Researcher: The target is a thioredoxin domain-containing protein from Bacillales, and the binder is a nanobody.

Target sequence: MKEWSKEDINEVLKKEGVTVLYFYTPLCGTCQVAGKMISIVEHLVDEIPFGKADLNYFPKLAEYFSIESVPCLLIIKDGQVYEKVYAFKSVPDLLTLIQKYIND

Starting nanobody: EVQLVESGGGLVQPGGSLTLSCAASGSVFDINEDAWYRQAPGKKRELVAGISSGGIIYYMDSVKGRFTISRDNAKNSVYLQMNSLRAEDTAVYYCAAAKKRGGFNKAYWGQGTLVTVSS

Backbone model:
Amino acid sequence: MKEWSKEDINEVLKKEGVTVLYFYTPLCGTCQVAGKMISIVEHLVDEIPFGKADLNYFPKLAEYFSIESVPCLLIIKDGQVYEKVYAFKSVPDLLTLIQKYIND
Amino acid sequence: EVQLVESGGGLVQPGGSLTLSCAASGSVFDINEDAWYRQAPGKKRELVAGISSGGIIYYMDSVKGRFTISRDNAKNSVYLQMNSLRAEDTAVYYCAAAKKRGGFNKAYWGQGTLVTVSS
Repeated sequence: MKEWSKEDINEVLKKEGVTVLYFYTPLCGTCQVAGKMISIVEHLVDEIPFGKADLNYFPKLAEYFSIESVPCLLIIKDGQVYEKVYAFKSVPDLLTLIQKYIND
Repeated sequence: EVQLVESGGGLVQPGGSLTLSCAASGSVFDINEDAWYRQAPGKKRELVAGISSGGIIYYMDSVKGRFTISRDNAKNSVYLQMNSLRAEDTAVYYCAAAKKRGGFNKAYWGQGTLVTVSS
């Protein structure tokens, strides 16, 4: 999963289509588990962009997206946030959720 | 270099409270995340709580509502208020700090403070 800069994230917000944006922090141990799960889903859904960002460098984006904790996954479609996920139950559940927005 | 020193551990009865402190010294200017980890005997080290540079706080599920992390930037100190302690909270508690992006190897760790919850 590619690490995104501020510029990368700003470009995603302007584009059409579905994007997955994952926020983590280096000291967040549960983020490592979530990150591995999301990377598996990325390989299964290779038609949309997936990116990750260290929330420590994006306090204004955390406020803008109303991020309350990490790990946090956003599903963005046409520049709008449709899902904000804090609980990472399984690869199949996450895959199904993402595919809902791709097919829509 | 950053040096982290934990304090406040000890023996406490179930249902009791303790406050852990972590004092940072050295090159502390750009510390941008702090966390508490713990390690019980025979178990892997696990995240307890963390606080980002923007003040986003996260907890492991088993401590939510019982533990509170806070940070005093003027004192370069991070605290863990532990309430309603249980026997399963018995562990060595470690303070961690990170300074910059791209450096997972840039985490700094204290030596730990022992918390024992026993009758």

What is the site like?

Modeller: It combines the target's Thr25 to Thr30 stretch, where a loop enters a helix, with Asp54 to Tyr57, Ala62 and the Ile67 to Val70 loop. All structures and binding effects here are computed, not measured. Numbering is sequential along each chain, with no antibody scheme.

The binder's three variable loops, CDR1 to CDR3, all reach the site, as does its framework. Its Glu33, Ala35, Ala96 and Ala98 gather around target Leu27. Each trial is compared with the baseline, the best design so far.

Researcher: What is the expected outcome of p.Asn32Thr with p.Arg101Met?

Modeller: Binding is likely impaired relative to the baseline. Asn32 in CDR1 rests against target Asn56, and Arg101 in CDR3 grazes target Tyr57. The variant has no reliable pose, and the effects of adding a branched side chain and removing a charge cannot be separated.

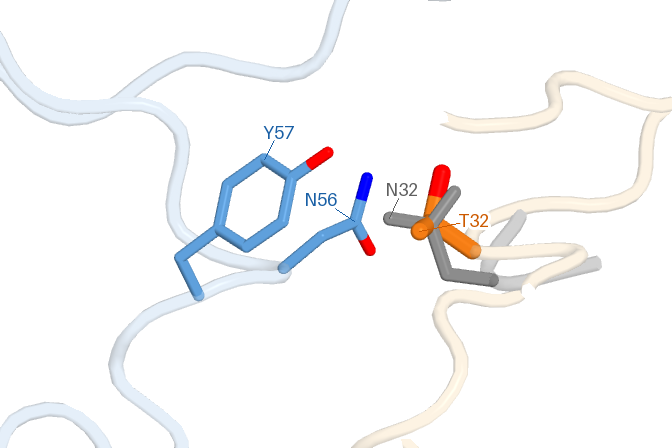
The p.Asn32Thr edit, with the old side chain gray, the new one orange, and target Asn56 and Tyr57 blue. The close-ups each come from a single predicted structure, whose polar contacts are dashed; some don't hold up in repeat predictions, and the text doesn't count them.

Researcher: Suppose p.Glu33Arg is introduced. What happens to binding?

Modeller: It is predicted to weaken. Glu33 in CDR1 hydrogen-bonds to target Thr25, Asn56 and the backbone of Leu27, and packs against those residues too. The arginine variant cannot be placed with confidence. Plausibly, a longer, positive hydrogen-bond donor cannot stand in for a carboxylate acceptor.

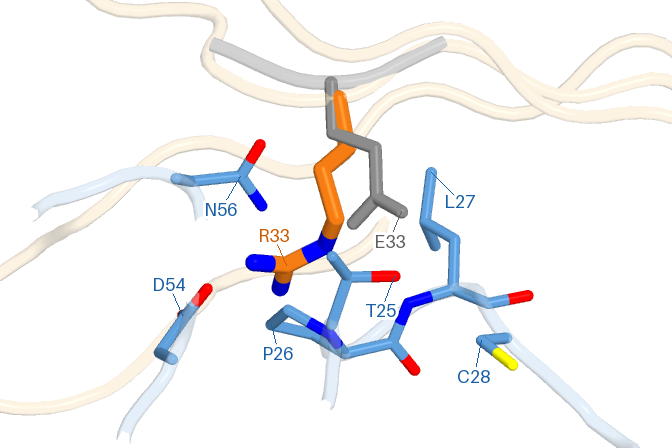
The p.Glu33Arg edit overlaid on the baseline pose, near target Thr25, Leu27 and Asn56.

Researcher: So if I introduce p.Ala107Phe, does binding go down?

Modeller: Yes, it is predicted to drop. Ala107 in CDR3 only brushes target Leu27. A phenyl ring could in principle reach further toward that leucine, but the variant's pose is uncertain, and such a slight original contact does not explain the loss.

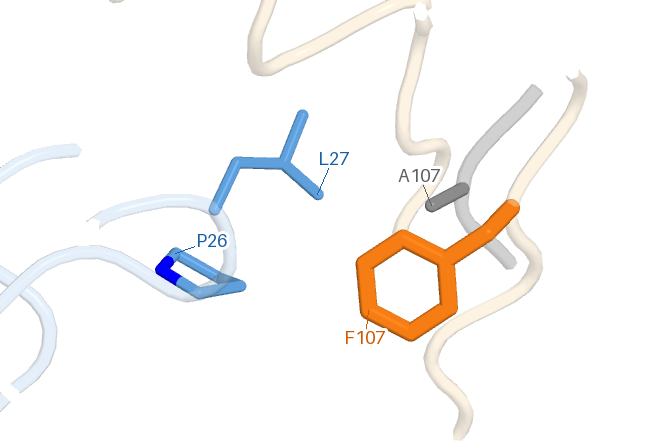
The p.Ala107Phe edit, with target Pro26 and Leu27.

Researcher: How do p.Asp34Gly and p.Arg101Lys together alter the interaction?

Modeller: The modelled interaction is diminished. Asp34 in CDR1 scarcely meets target Leu27, binder Arg101 is just as marginal at target Tyr57, and no dependable pose emerges afterward. Glycine may loosen the backbone beside binder Glu33, though lysine could also contribute despite keeping the charge.

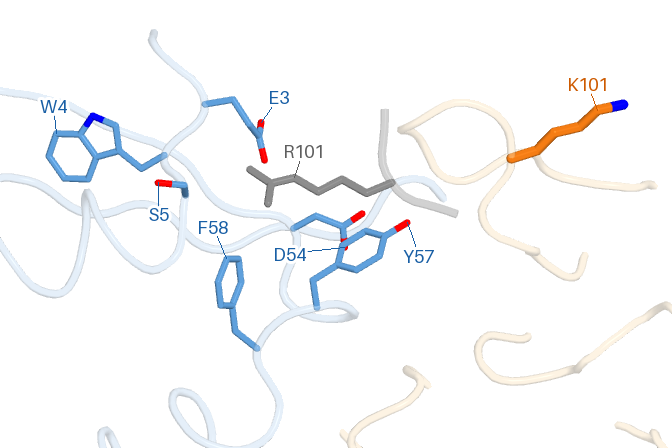
The p.Arg101Lys edit overlaid on the baseline pose, with target residues including Asp54, Tyr57 and Phe58.

Researcher: What should I expect from p.Ser53Asn?

Modeller: Predicted binding is impaired. Ser53 in CDR2 hydrogen-bonds with target Asn56, involving the backbone of each residue. The new arrangement is unresolved, but such a close approach may leave too little room for an amide side chain.

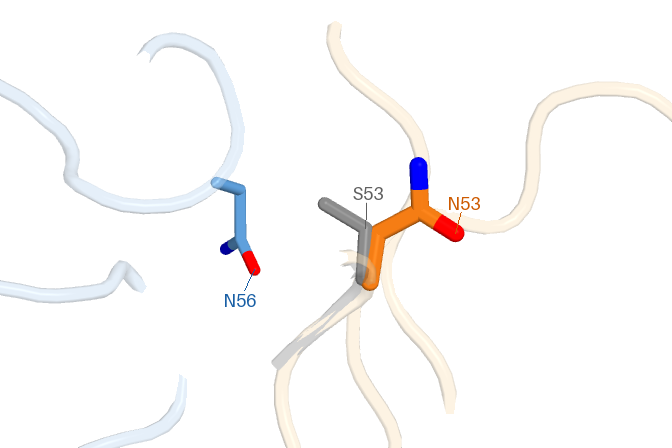
The p.Ser53Asn edit overlaid on the baseline pose, beside target Asn56.

Researcher: Suppose p.Ile56Phe and p.Tyr58Leu go in together. What happens?

Modeller: Binding is expected to weaken. In CDR2, Ile56 lies against target Leu55 and Ser69, while Tyr58 hydrogen-bonds to target Thr25 and covers target Cys28 and Val70. The variant has no trustworthy placement. Leucine lacks tyrosine's ring and hydroxyl, and phenylalanine is bulkier than isoleucine, so either edit could be responsible.

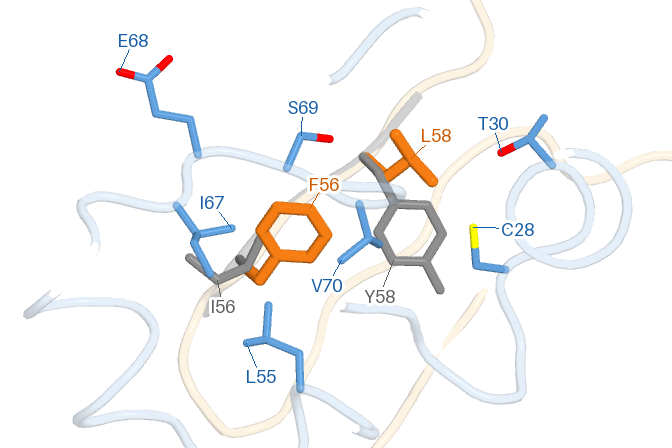
The p.Ile56Phe and p.Tyr58Leu edits overlaid on the baseline pose, near target Cys28, Leu55, Ser69 and Val70.

Researcher: If I introduce p.Asn32Ile with p.Lys99Gln, does binding go down?

Modeller: Yes, it drops in the prediction. Binder Asn32 leans on target Asn56, while Lys99 in CDR3 has no consistent target partner. The pair swaps a polar contact residue for a branched hydrophobic one and removes a charge, but with the new pose undetermined, the cause stays open.

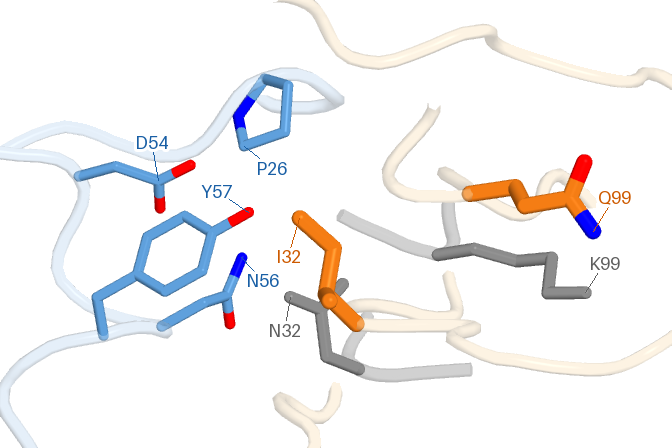
The p.Asn32Ile and p.Lys99Gln edits, with target Pro26, Asp54, Asn56 and Tyr57.

Researcher: How does p.Ile56Met alter the interaction?

Modeller: The computed interaction is diminished. Binder Ile56 sits against target Leu55 and Ser69, whereas the methionine variant finds no convincing pose. Both residues are hydrophobic, so isoleucine's compact, branched shape may be what counts.

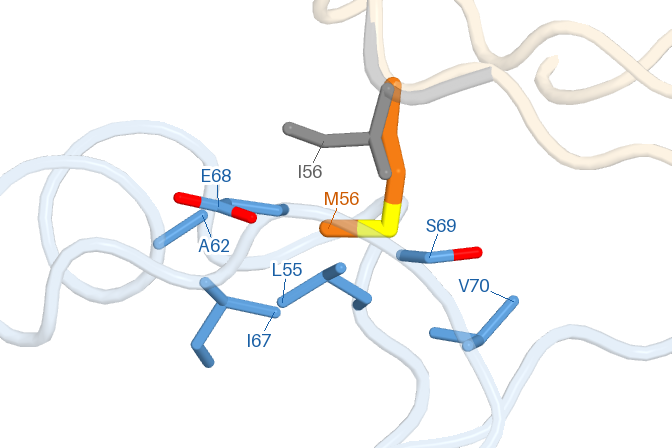
The p.Ile56Met edit overlaid on the baseline pose, near target Leu55, Ala62 and Ile67 to Val70.

Researcher: What is the expected outcome of p.Phe104Trp?

Modeller: Binding is expected to be impaired. Phe104 in CDR3 has no persistent target contact in this baseline, and the larger tryptophan cannot be located reliably. The contacts do not explain this result.

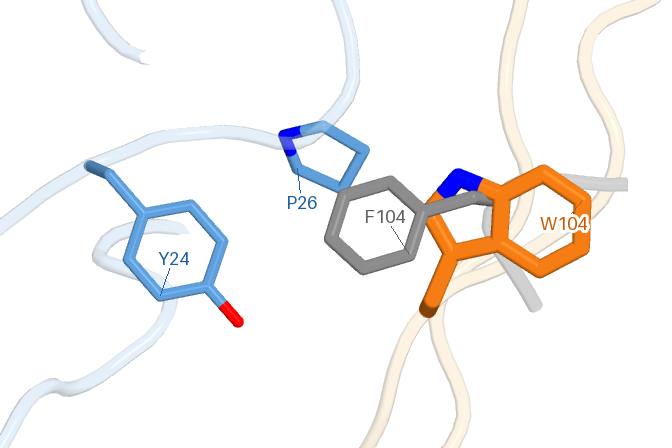
The p.Phe104Trp edit overlaid on the baseline pose, with target Tyr24 and Pro26.

Researcher: Suppose the binder carries p.Ala35Val. What happens?

Modeller: Predicted binding weakens. Ala35 in CDR1 sets its methyl group against target Leu27. The valine variant's pose is unclear, but its extra methyl groups may crowd the space that leucine occupies.

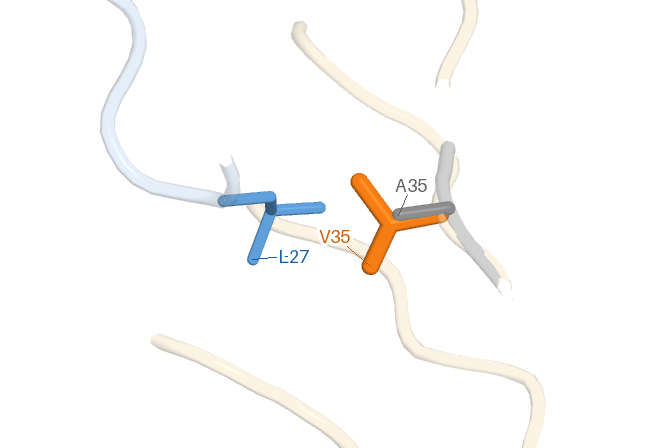
The p.Ala35Val edit overlaid on the baseline pose, beside target Leu27.

Researcher: And with p.Ala97Leu, does binding go down?

Modeller: Yes, it is predicted to drop, so the starting design remains the baseline. Ala97 in CDR3 only skims target Leu27, and the variant cannot be positioned confidently. The added bulk may disturb the base of the loop, though the contacts do not establish that.

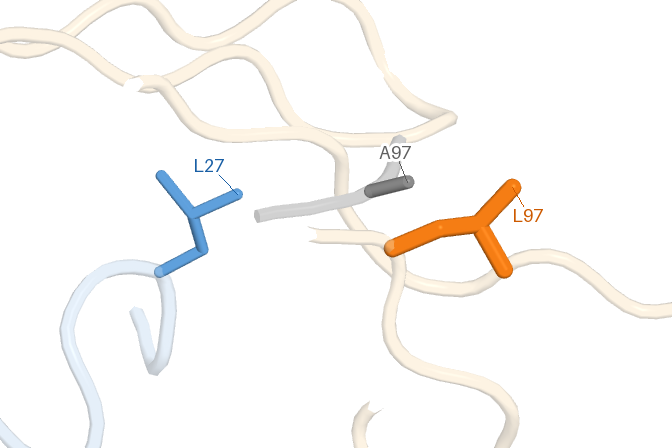
The p.Ala97Leu edit, with target Leu27.

Researcher: How does p.Ile57Thr alter the interaction?

Modeller: The predicted interaction is greatly enhanced, and this variant becomes the baseline. Ile57 in CDR2 makes only glancing contact with target Glu68 and Ser69. Thr57 hydrogen-bonds to Ser69 through its own backbone, while binder Ala96 loses its packing against target Leu27. Since the bond comes from the main chain, the smaller, polar side chain may help indirectly, letting CDR2 settle against the target loop.

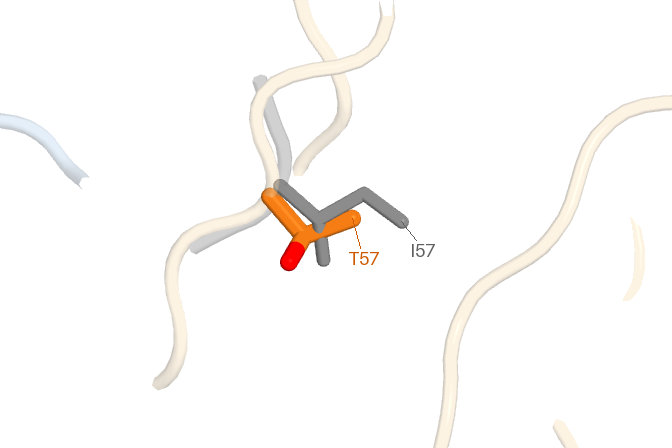
The p.Ile57Thr edit, with no target residue close enough to be drawn.

Researcher: What should I expect from p.Phe104Gln?

Modeller: Predicted binding is improved, and the edit is carried forward. In the Thr57 baseline, binder Phe104 lies against target Pro26 and Leu27. Glutamine keeps no regular target contact, but binder Lys100 now packs against target Tyr57. Removing a large aromatic group may let CDR3 arrange itself more favorably, which also fits the earlier tryptophan result.

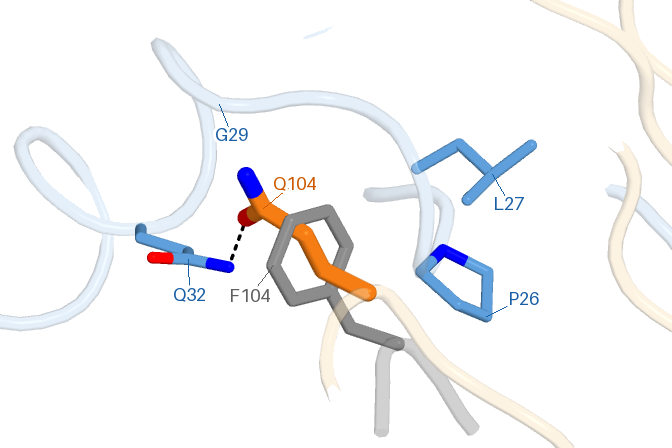
The p.Phe104Gln edit, with target Pro26, Leu27, Gly29 and Gln32.

Researcher: Suppose p.Tyr58Ile and p.Gln104Trp are introduced. What happens?

Modeller: Binding is predicted to weaken sharply. Binder Tyr58 supplies a hydrogen bond to target Thr25 and packing against Cys28 and Val70, while binder Gln104 has no fixed partner. The variant yields no credible pose. Both edits resemble earlier setbacks, but this trial cannot divide the blame.

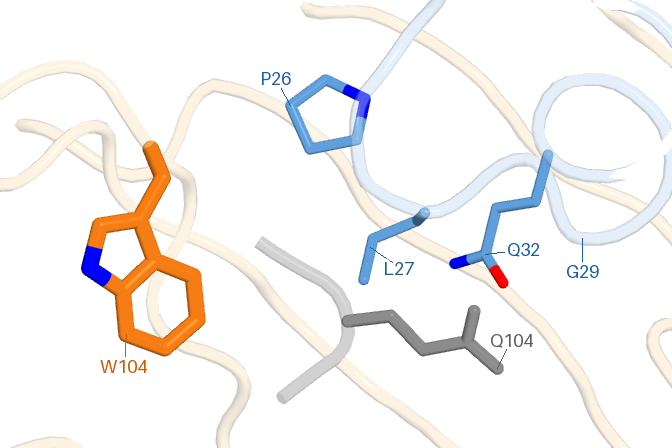
The p.Gln104Trp edit overlaid on the baseline pose, with target Pro26, Leu27, Gly29 and Gln32.

Researcher: So if I introduce p.Ala98Gln, does binding go down?

Modeller: Yes, predicted binding drops steeply. Ala98 in CDR3 touches target Leu27, and glutamine reaches Pro26 as well, but the pose shifts. Framework Leu47 gains contact with target Gly29, while binder Ser53 loses its hydrogen bond to the backbone of target Asn56. The longer side chain seems to displace the binder, so added contacts need not mean a better fit.

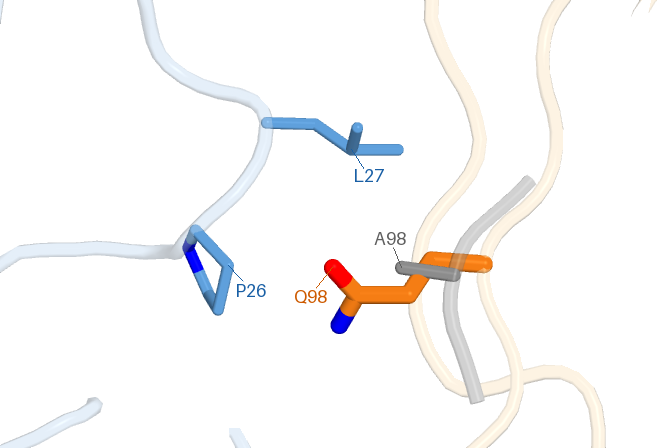
The p.Ala98Gln edit, with target Pro26 and Leu27.

Researcher: How does p.Gly103His alter the interaction?

Modeller: It leaves the modelled interaction about the same, and the baseline keeps glycine. Neither residue engages the target steadily from this CDR3 position, which may be why a ring is tolerated without benefit.

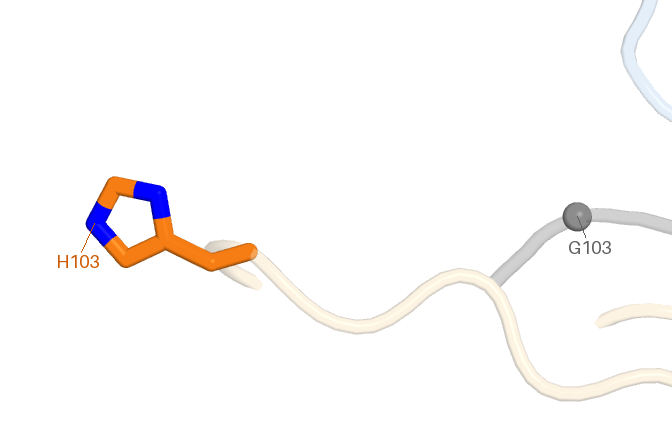
The p.Gly103His edit, with the baseline binder overlaid on the new pose and no target residue near enough to draw.

Researcher: What is the expected outcome of p.Asn32Leu with p.Ser52Leu?

Modeller: Binding is expected to improve, and both edits join the baseline. Binder Leu32 keeps the contact with target Asn56 and adds Tyr57. In CDR2, Ser52 hardly reaches target Thr25 and Asn56, whereas Leu52 packs against both and against Leu55. Binder Leu47 also gains target Gly29 and Thr30.

In exchange, binder Glu33 loses its hydrogen bond to the target Leu27 backbone, and binder Ser53 loses its bonds with target Asn56. The added nonpolar packing appears to outweigh those losses, though neither leucine can be credited alone.

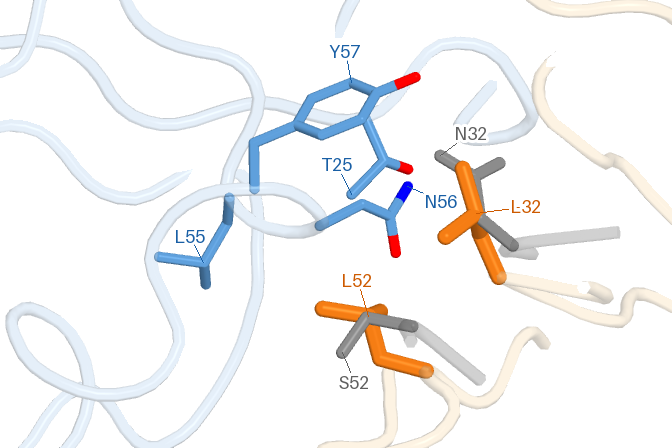
The p.Asn32Leu and p.Ser52Leu edits, with target Thr25, Leu55, Asn56 and Tyr57.

Researcher: Which design is best overall?

Modeller: The one carrying p.Asn32Leu, p.Ser52Leu, p.Ile57Thr and p.Phe104Gln. Its interface is modelled with confidence, and it is predicted to bind far better than the start.

Final sequence: EVQLVESGGGLVQPGGSLTLSCAASGSVFDILEDAWYRQAPGKKRELVAGILSGGITYYMDSVKGRFTISRDNAKNSVYLQMNSLRAEDTAVYYCAAAKKRGGQNKAYWGQGTLVTVSS

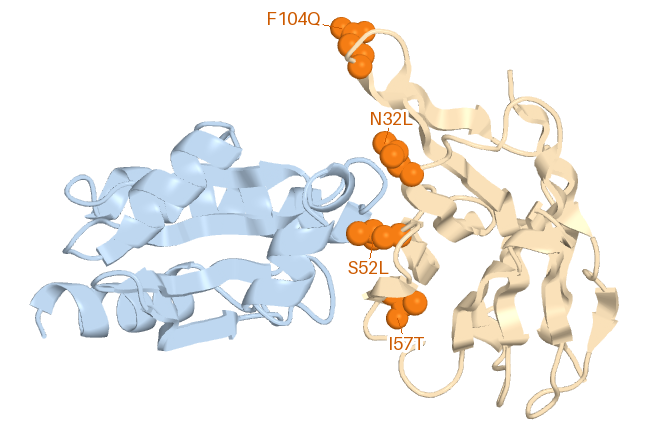
The whole final complex, with the target pale blue, the binder pale orange, and side chains that differ from the start as orange spheres.

Researcher: What does this target want from a binder?

Modeller: The predictions favor small side chains around target Leu27, supplied by binder Ala35, Ala96 and Ala98. Polar anchors lie alongside: binder Glu33 hydrogen-bonds to target Thr25 and Asn56, and framework Tyr37 to the backbone of target Leu27 and Gly29.

In CDR2, they favor a branched Ile56 against target Ser69, an aromatic Tyr58 over target Cys28 and Val70, and especially a small, polar Thr57 whose backbone bonds to Ser69. Leucines at binder positions 32 and 52, as a pair, cover target Leu55 to Tyr57. In CDR3, glutamine is preferred to a large aromatic at 104, with Lys100 lying against target Tyr57 and Asn105 hydrogen-bonding to target Asp54 and Tyr57.

The predictions argue against enlarging binder Ala35, Ser53, Ala97, Ala98 or Ala107, putting arginine at 33, or putting methionine at 56. Replacing Tyr58 also looks unfavorable, although that evidence comes only from paired edits.